Minibinder edits against an Actinomycetes cupin protein

A leucine at the start of a short target helix lies where two binder helices meet, and it is the landmark of this site. The target is a quercetin dioxygenase-like cupin family protein from Actinomycetes, and the binder is a helical minibinder of 93 residues. All structures and outcomes here are model predictions rather than measurements.

Target sequence: MTTPEVGTELVNPVAGTKTVFVATATSTDGEHVEVEATYPPNSTRPARHVHPSQTEHFAVLAGSLEVRRGGEAFTAGVGEEFSVEPGVAHQMWAGDDGAVFRWRTSPALRTGELYCSMWECARDNDWAPSGLQMLEAVSAFGDEFRLA

Starting binder: NIAMSKKYDELLEKLGKFLEKKMSPMLKSSFGITAEEFLEEIRSVVDYYLNEEGDPKKAAKFMKKQLKRLKGLSGDDEELDKIEIMHEEIVGN

Predicted structure:
Amino acid sequence: MTTPEVGTELVNPVAGTKTVFVATATSTDGEHVEVEATYPPNSTRPARHVHPSQTEHFAVLAGSLEVRRGGEAFTAGVGEEFSVEPGVAHQMWAGDDGAVFRWRTSPALRTGELYCSMWECARDNDWAPSGLQMLEAVSAFGDEFRLA
Amino acid sequence: NIAMSKKYDELLEKLGKFLEKKMSPMLKSSFGITAEEFLEEIRSVVDYYLNEEGDPKKAAKFMKKQLKRLKGLSGDDEELDKIEIMHEEIVGN
Repeated sequence: MTTPEVGTELVNPVAGTKTVFVATATSTDGEHVEVEATYPPNSTRPARHVHPSQTEHFAVLAGSLEVRRGGEAFTAGVGEEFSVEPGVAHQMWAGDDGAVFRWRTSPALRTGELYCSMWECARDNDWAPSGLQMLEAVSAFGDEFRLA
Repeated sequence: NIAMSKKYDELLEKLGKFLEKKMSPMLKSSFGITAEEFLEEIRSVVDYYLNEEGDPKKAAKFMKKQLKRLKGLSGDDEELDKIEIMHEEIVGN
């Protein structure tokens, strides 16, 4: 299990995504993990999911995010911020211009390690990992991530 | 082993319905695959252990591991619980 450092970059050249750690569990003594994330235009819509005990906070730096949070639907543009509370089902994806955003998760737990596990799985499998490979990569992180 | 393969075929049919109902959007968005593709991946491994290696203990170990992983992601789910019980019956004979 890889633990990221501040400045660690996770680039997926096939998905067109980039994640740069600006704070880690180690650097914040477990208080939060924070990344600057880059999504391509019209990024794939994720499944609705929850974080059982973590709050997420997002600040859009470029482009826009399409957000579904609980029963709400909205677009967050440059300079806008929003949060997702523990246990609230949500999903988000980039709009027509892509998105660059700050993404903070509190408390940190092993969220940084989850991101690294998924990235390493993709990297090690030609950026096209199988379903079983991805299931293995995420299966230890039930405290950080569950389906809604 | 035709009898064992038939029991697993019945389990895999129910697993496919669970994946379609509960997991399909995540499989598509995060894994880049359909529920049908993921089910066929699982079936392929089970069939390999049962028919090419002739080792039902390896098939059982593999399936038990995947069901545990899926339960970790889905949390409590009545259909997944029933599938786990079916698998225990296959294993326990």

The landmark is target Leu132, in the helix spanning Gly131 to Ser139. The site also takes in the target's Thr44 to Ala47 loop and its tail, around Phe145 and Leu147. Each round edits the baseline, the best binder so far, and is compared with it.

The first round makes p.Lys28His + p.Ser29Ala + p.Ile42Val + p.Arg69Leu. Lys28 has no steady contact, Ser29 hydrogen-bonds to the backbone of target Ala47, Ile42 grazes target Leu132, and Arg69 forms a salt bridge with target Glu136. The predicted effect on binding is negative. Both polar links disappear, a plausible cause, although binder Lys65 takes over the bridge and no edit is isolated.

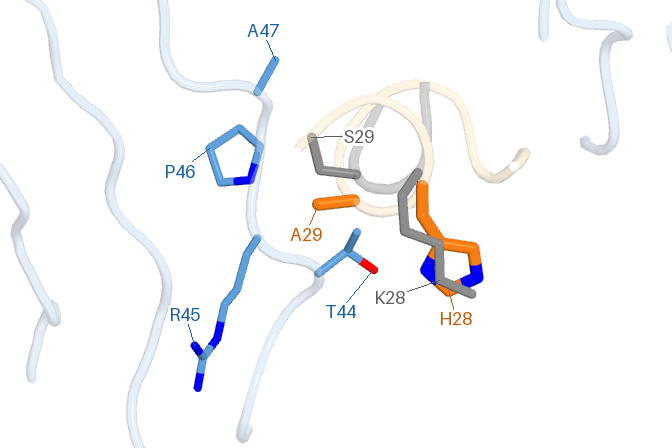
p.Ser29Ala and p.Lys28His near target Thr44 to Ala47, with old side chains gray, new ones orange and target residues blue. The close-ups each come from a single predicted structure, whose polar contacts are dashed; the description keeps to bonds found in a majority of the models.

Next comes p.Gln66Met + p.Leu73Phe, both in helix 3. Gln66 rests on target Leu132, while Leu73 sits against target Leu135, Val138 and Phe145 and makes a backbone hydrogen bond with Leu147. This variant is predicted to bind much less tightly than the baseline. Met66 only skims the target helix, and Phe73 keeps the packing but loses the hydrogen bond, perhaps because its ring holds the backbones apart.

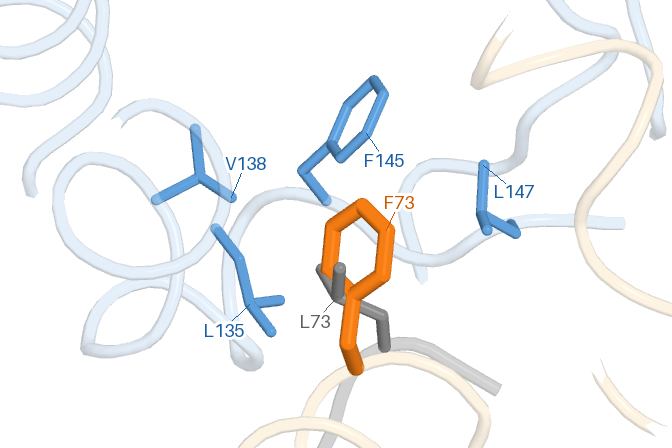
p.Leu73Phe with target Leu135, Val138, Phe145 and Leu147.

The edit p.Met26Arg replaces a helix 1 side chain lying between target Ala47 and Leu147. Per the model, it probably impairs recognition severely. Arg26 leaves both partners and just brushes target Arg45. A long cation likely suits neither the nonpolar patch nor the arginine nearby.

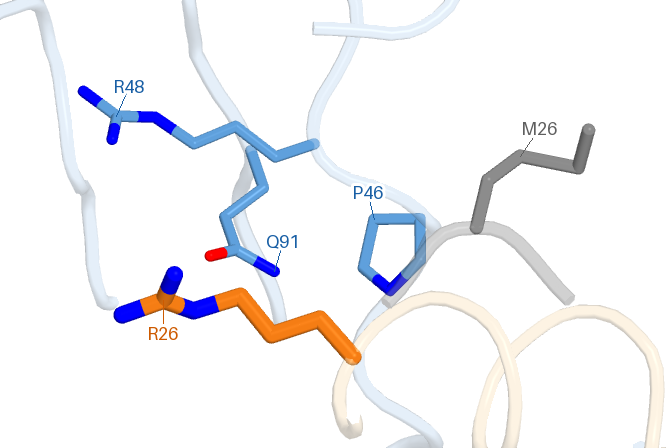
p.Met26Arg near target Pro46, Arg48 and Gln91, with the old binder laid onto the new pose.

The following round makes p.Pro25Gln + p.Met26Trp + p.Phe38Lys + p.Gly72Asp. Pro25 and Met26 touch target Ala47, Phe38 covers target Gly131, Leu132 and Leu135, and Gly72 skims the target's tail. With these edits, the binder is expected to bind far worse. The model cannot place it reliably, so contacts offer no explanation. A lysine charge against the target's leucines is one suspect.

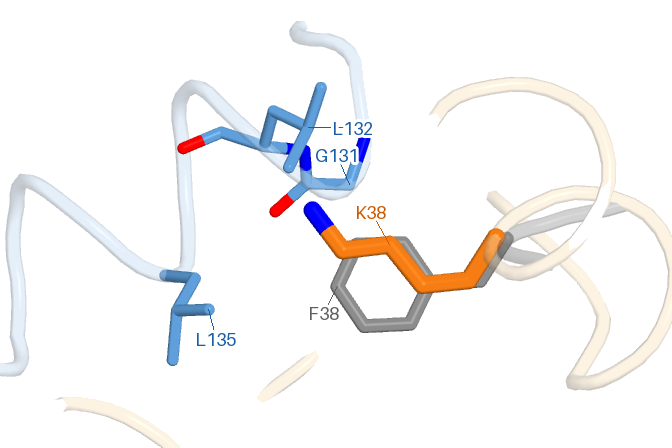
p.Phe38Lys at target Gly131, Leu132 and Leu135, with the variant laid onto the earlier pose.

In p.Lys22Phe + p.Ser29His, Lys22 starts at the fringe of the target's tail, and Ser29 against target Pro46, bonded to Ala47. The computed effect on binding is neutral. Phe22 stays peripheral, and His29 gives up the hydrogen bond to lean on target Arg45, which suggests that bond is replaceable.

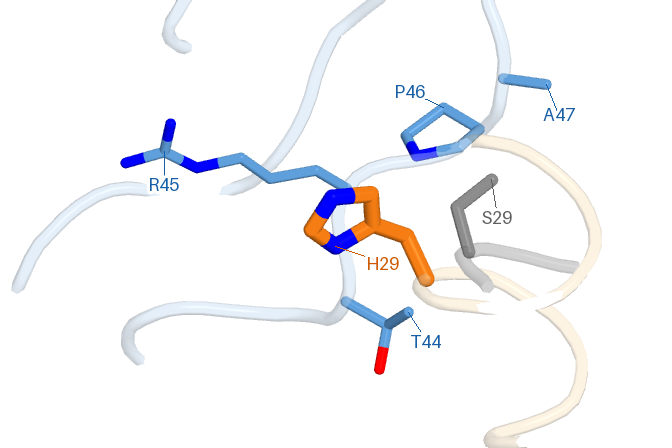
p.Ser29His beside target Thr44, Arg45, Pro46 and Ala47.

The edit p.Arg69Thr shortens a side chain that lies along target Leu135 and Ser139 and pairs with Glu136. Taken alone, it gives a variant predicted to bind less tightly than the baseline. Thr69 keeps the first two contacts but loses Glu136. Binder Lys65 again steps in, apparently without replacing arginine's combination of packing and charge.

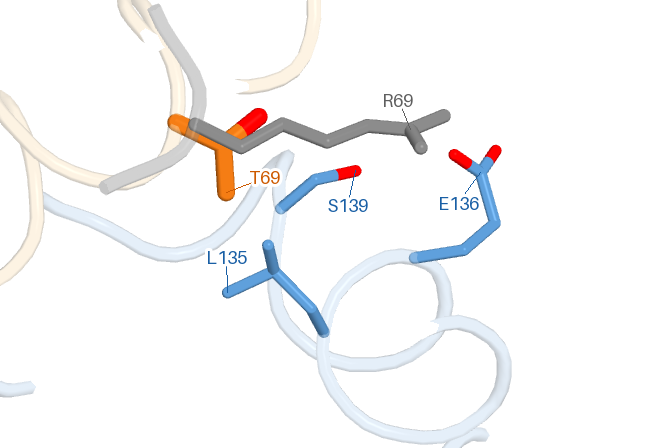
p.Arg69Thr with target Leu135, Glu136 and Ser139.

Further along helix 3 is p.Gly72Val + p.Ser74Met. Gly72 only grazes target Gly142 and Arg146, and Ser74 has no lasting contact. Per the model, the pair probably enhances recognition, and it becomes the baseline. Val72 settles on target Ser139 and Met74 edges toward target Leu147. The added nonpolar surface may outweigh some packing lost from helix 1, though either edit could be responsible.

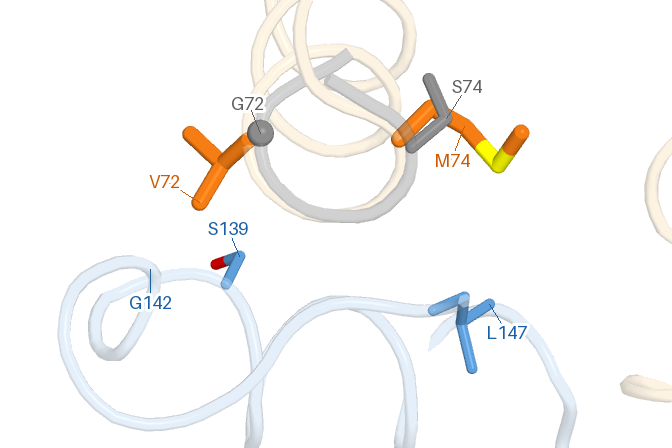
p.Gly72Val and p.Ser74Met near target Ser139, Gly142 and Leu147.

The edit p.Phe38Leu removes the helix 2 ring that spans target Gly131, Leu132 and Leu135. If it is made, the binder is predicted to bind far worse. Leu38 no longer reaches Leu135. Being hydrophobic is evidently not enough, and the breadth of the ring seems to matter.

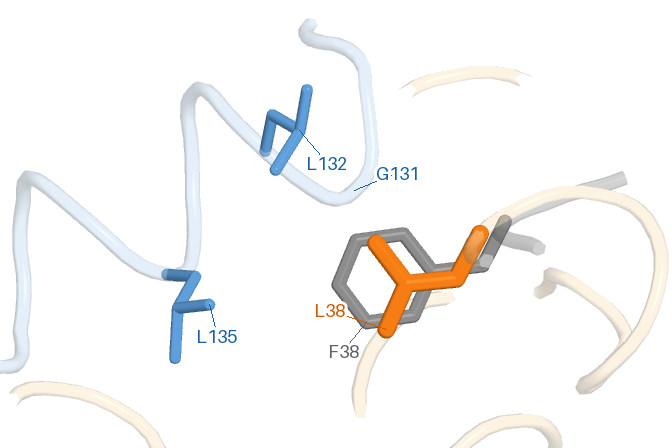
p.Phe38Leu against target Gly131, Leu132 and Leu135.

In p.Ile33Tyr + p.Leu70Met, the loop residue Ile33 is in light contact with target Gly131, and Leu70 rests on target Leu135. The modelled effect on binding is neutral. Tyr33 lies over target Ser130 and Gly131, and Met70 keeps Leu135. Small losses at the target's loop and tail may offset the gain.

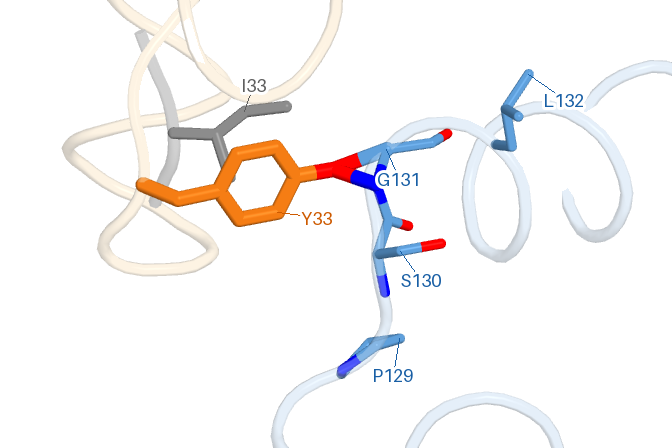
p.Ile33Tyr beside target Pro129, Ser130, Gly131 and Leu132.

Then comes p.Ile2Lys + p.Met26Phe + p.Ser29Thr + p.Ile33Val. Ile2 makes no steady contact, Met26 touches target Ala47 and Leu147, Ser29 bonds to Ala47, and Ile33 grazes target Gly131. This variant is expected to bind more tightly than the baseline, and all four edits carry forward. Phe26 adds target Phe145, Thr29 lies along target Thr44 to Pro46, and binder Met23 and Phe31 regain packing. A closer fit of helix 1 is the likely reason, with no single edit credited.

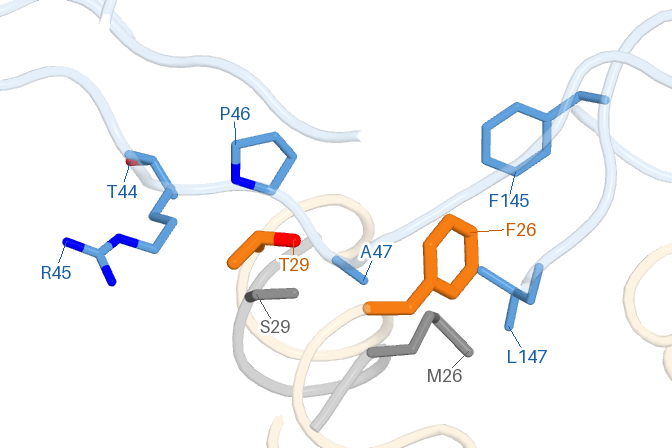
p.Ser29Thr and p.Met26Phe with target Thr44 to Ala47, Phe145 and Leu147.

The next round makes p.Thr29Ser + p.Val45Glu + p.Val72Gly + p.Leu73Phe. Thr29 lines the target loop, binder Val45 skims target Leu132, Val72 meets target Ser139, and Leu73 bonds to the backbone of target Leu147. Per the model, the set probably impairs recognition. Ser29 bonds to Ala47 but covers less of the loop, Gly72 leaves Ser139, and Phe73 again loses the backbone bond. Any of these losses could contribute, as could the charge of Glu45 near Leu132.

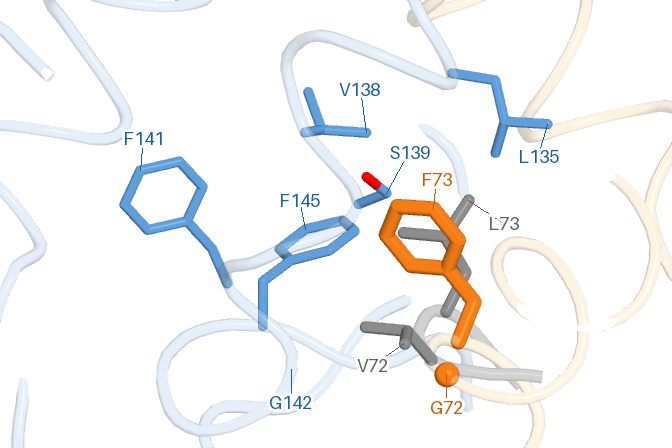
p.Leu73Phe and p.Val72Gly near target Leu135, Val138, Ser139 and Phe145.

The edit p.Ser30Ile changes a residue in slight contact with target Met134. With it, the binder is expected to bind worse. Ile30 makes the same slight contact, so the contacts do not explain the result.

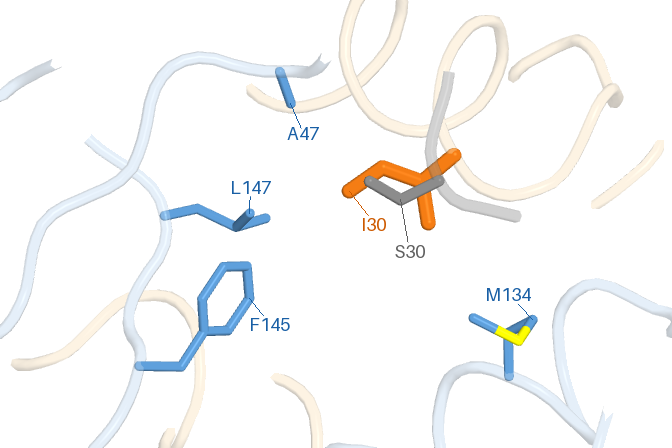
p.Ser30Ile near target Ala47, Met134, Phe145 and Leu147.

In p.Lys22His + p.Phe62Tyr, Lys22 has no steady partner and Phe62 presses on target Leu132. The predicted effect on binding is strongly negative. His22 stays free, Tyr62 nearly loses Leu132, and binder Glu41 loses its hydrogen bonds to the backbone of target Gly131 and Leu132. The added hydroxyl may disturb this close fit, although it is not tested alone.

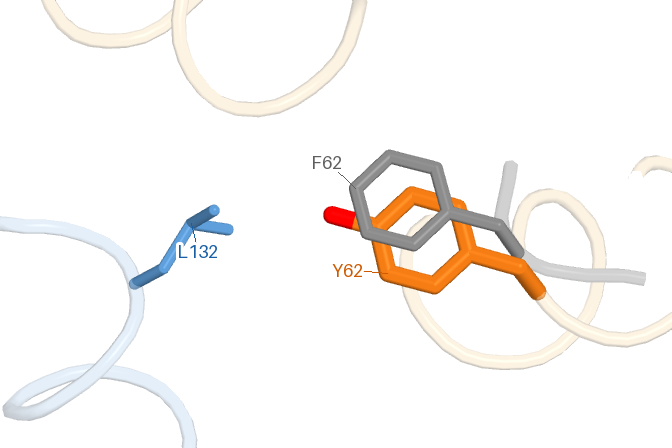
p.Phe62Tyr beside target Leu132.

The pair p.Glu41Asn + p.Met74Val follows. Glu41 hydrogen-bonds to target Ser130 and the backbone of Gly131 and Leu132, and Met74 now rests on target Leu147. This variant is predicted to bind less tightly than the baseline. Asn41 loses those bonds, and Val74 hardly reaches Leu147. A carboxylate suits the free amides at the start of a helix, and the shorter, neutral asparagine probably cannot cap them as well.

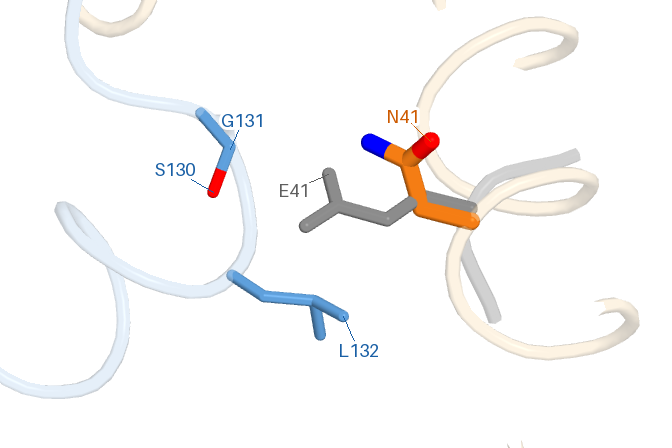
p.Glu41Asn at target Ser130, Gly131 and Leu132.

In p.Phe31Leu + p.Arg69Asn, Phe31 covers target Gly131, Met134 and Leu135, and Arg69 pairs with target Glu136. Per the model, the edits probably impair recognition. Leu31 retains only Met134, and Asn69 cedes the salt bridge to binder Lys65. This fits the earlier losses at position 69, so the smaller residue at 31 cannot be blamed separately.

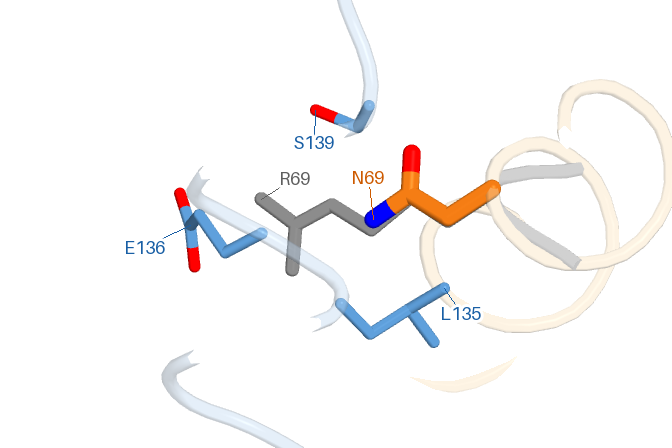
p.Arg69Asn with target Leu135, Glu136 and Ser139.

The pair p.Phe26Ser + p.Val33Ser replaces the ring touching target Ala47, Phe145 and Leu147, and a valine grazing target Gly131. If it is made, the binder is predicted to bind about equally well. Ser26 has no steady contact and Ser33 stays marginal, so the contacts do not account for this tolerance. The ring appears dispensable here, and arginine's earlier penalty may reflect its charge and bulk more than lost packing.

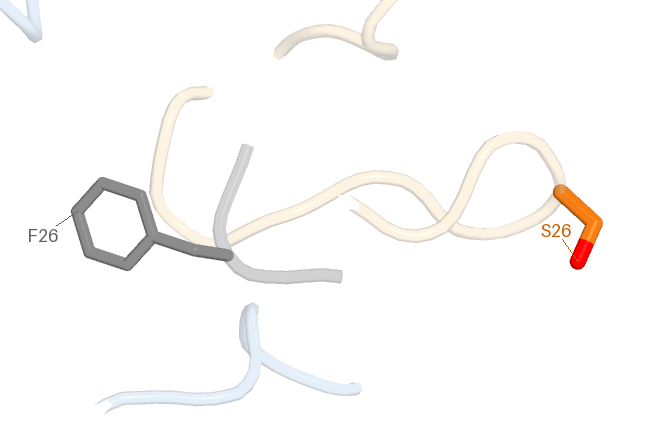
p.Phe26Ser, with the old binder laid onto the new pose and no target residue close enough to draw.

The edit p.Pro25Glu replaces a helix 1 proline that now only brushes target Ala47. The computed effect on binding is positive, and the edit is kept. Glu25 rests against Ala47 without a salt bridge. Closer packing may explain the gain, possibly helped by a more regular helix without proline.

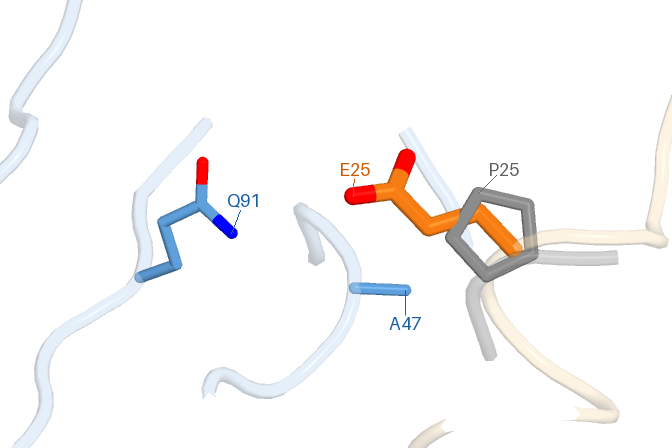
p.Pro25Glu near target Ala47 and Gln91.

The best design overall carries p.Ile2Lys + p.Pro25Glu + p.Met26Phe + p.Ser29Thr + p.Ile33Val + p.Gly72Val + p.Ser74Met. It is predicted to bind far better than the start, with a confidently modelled interface.

Final binder: NKAMSKKYDELLEKLGKFLEKKMSEFLKTSFGVTAEEFLEEIRSVVDYYLNEEGDPKKAAKFMKKQLKRLKVLMGDDEELDKIEIMHEEIVGN

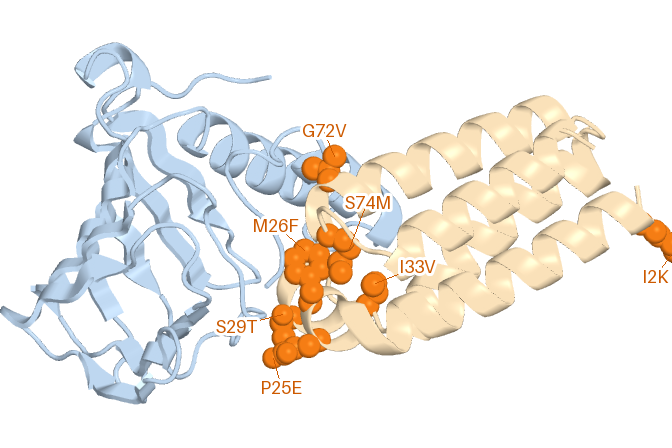
The final complex, with the target pale blue, the binder pale orange and side chains that differ from the start as orange spheres.

The predictions favor a binder that covers the target helix with nonpolar side chains and secures it with polar ones. Binder Phe38 across target Leu132 and Leu135, and Arg69 at target Glu136, have the clearest support from single edits. Combined edits suggest keeping Glu41 to cap the target helix, Phe31, Phe62 and Gln66 against it, and Leu73 with its backbone bond to target Leu147. At the edges, the model favors binder Glu25 at target Ala47 and, as parts of larger sets, Thr29 along the target loop, Val72 on Ser139 and Met74 on Leu147. Binder positions 26 and 33 tolerate both small and large uncharged residues. The predictions argue against leucine at 38, a shorter neutral residue at 69, arginine at 26 and isoleucine at 30 and, less certainly, against asparagine at 41, tyrosine at 62 and phenylalanine at 73.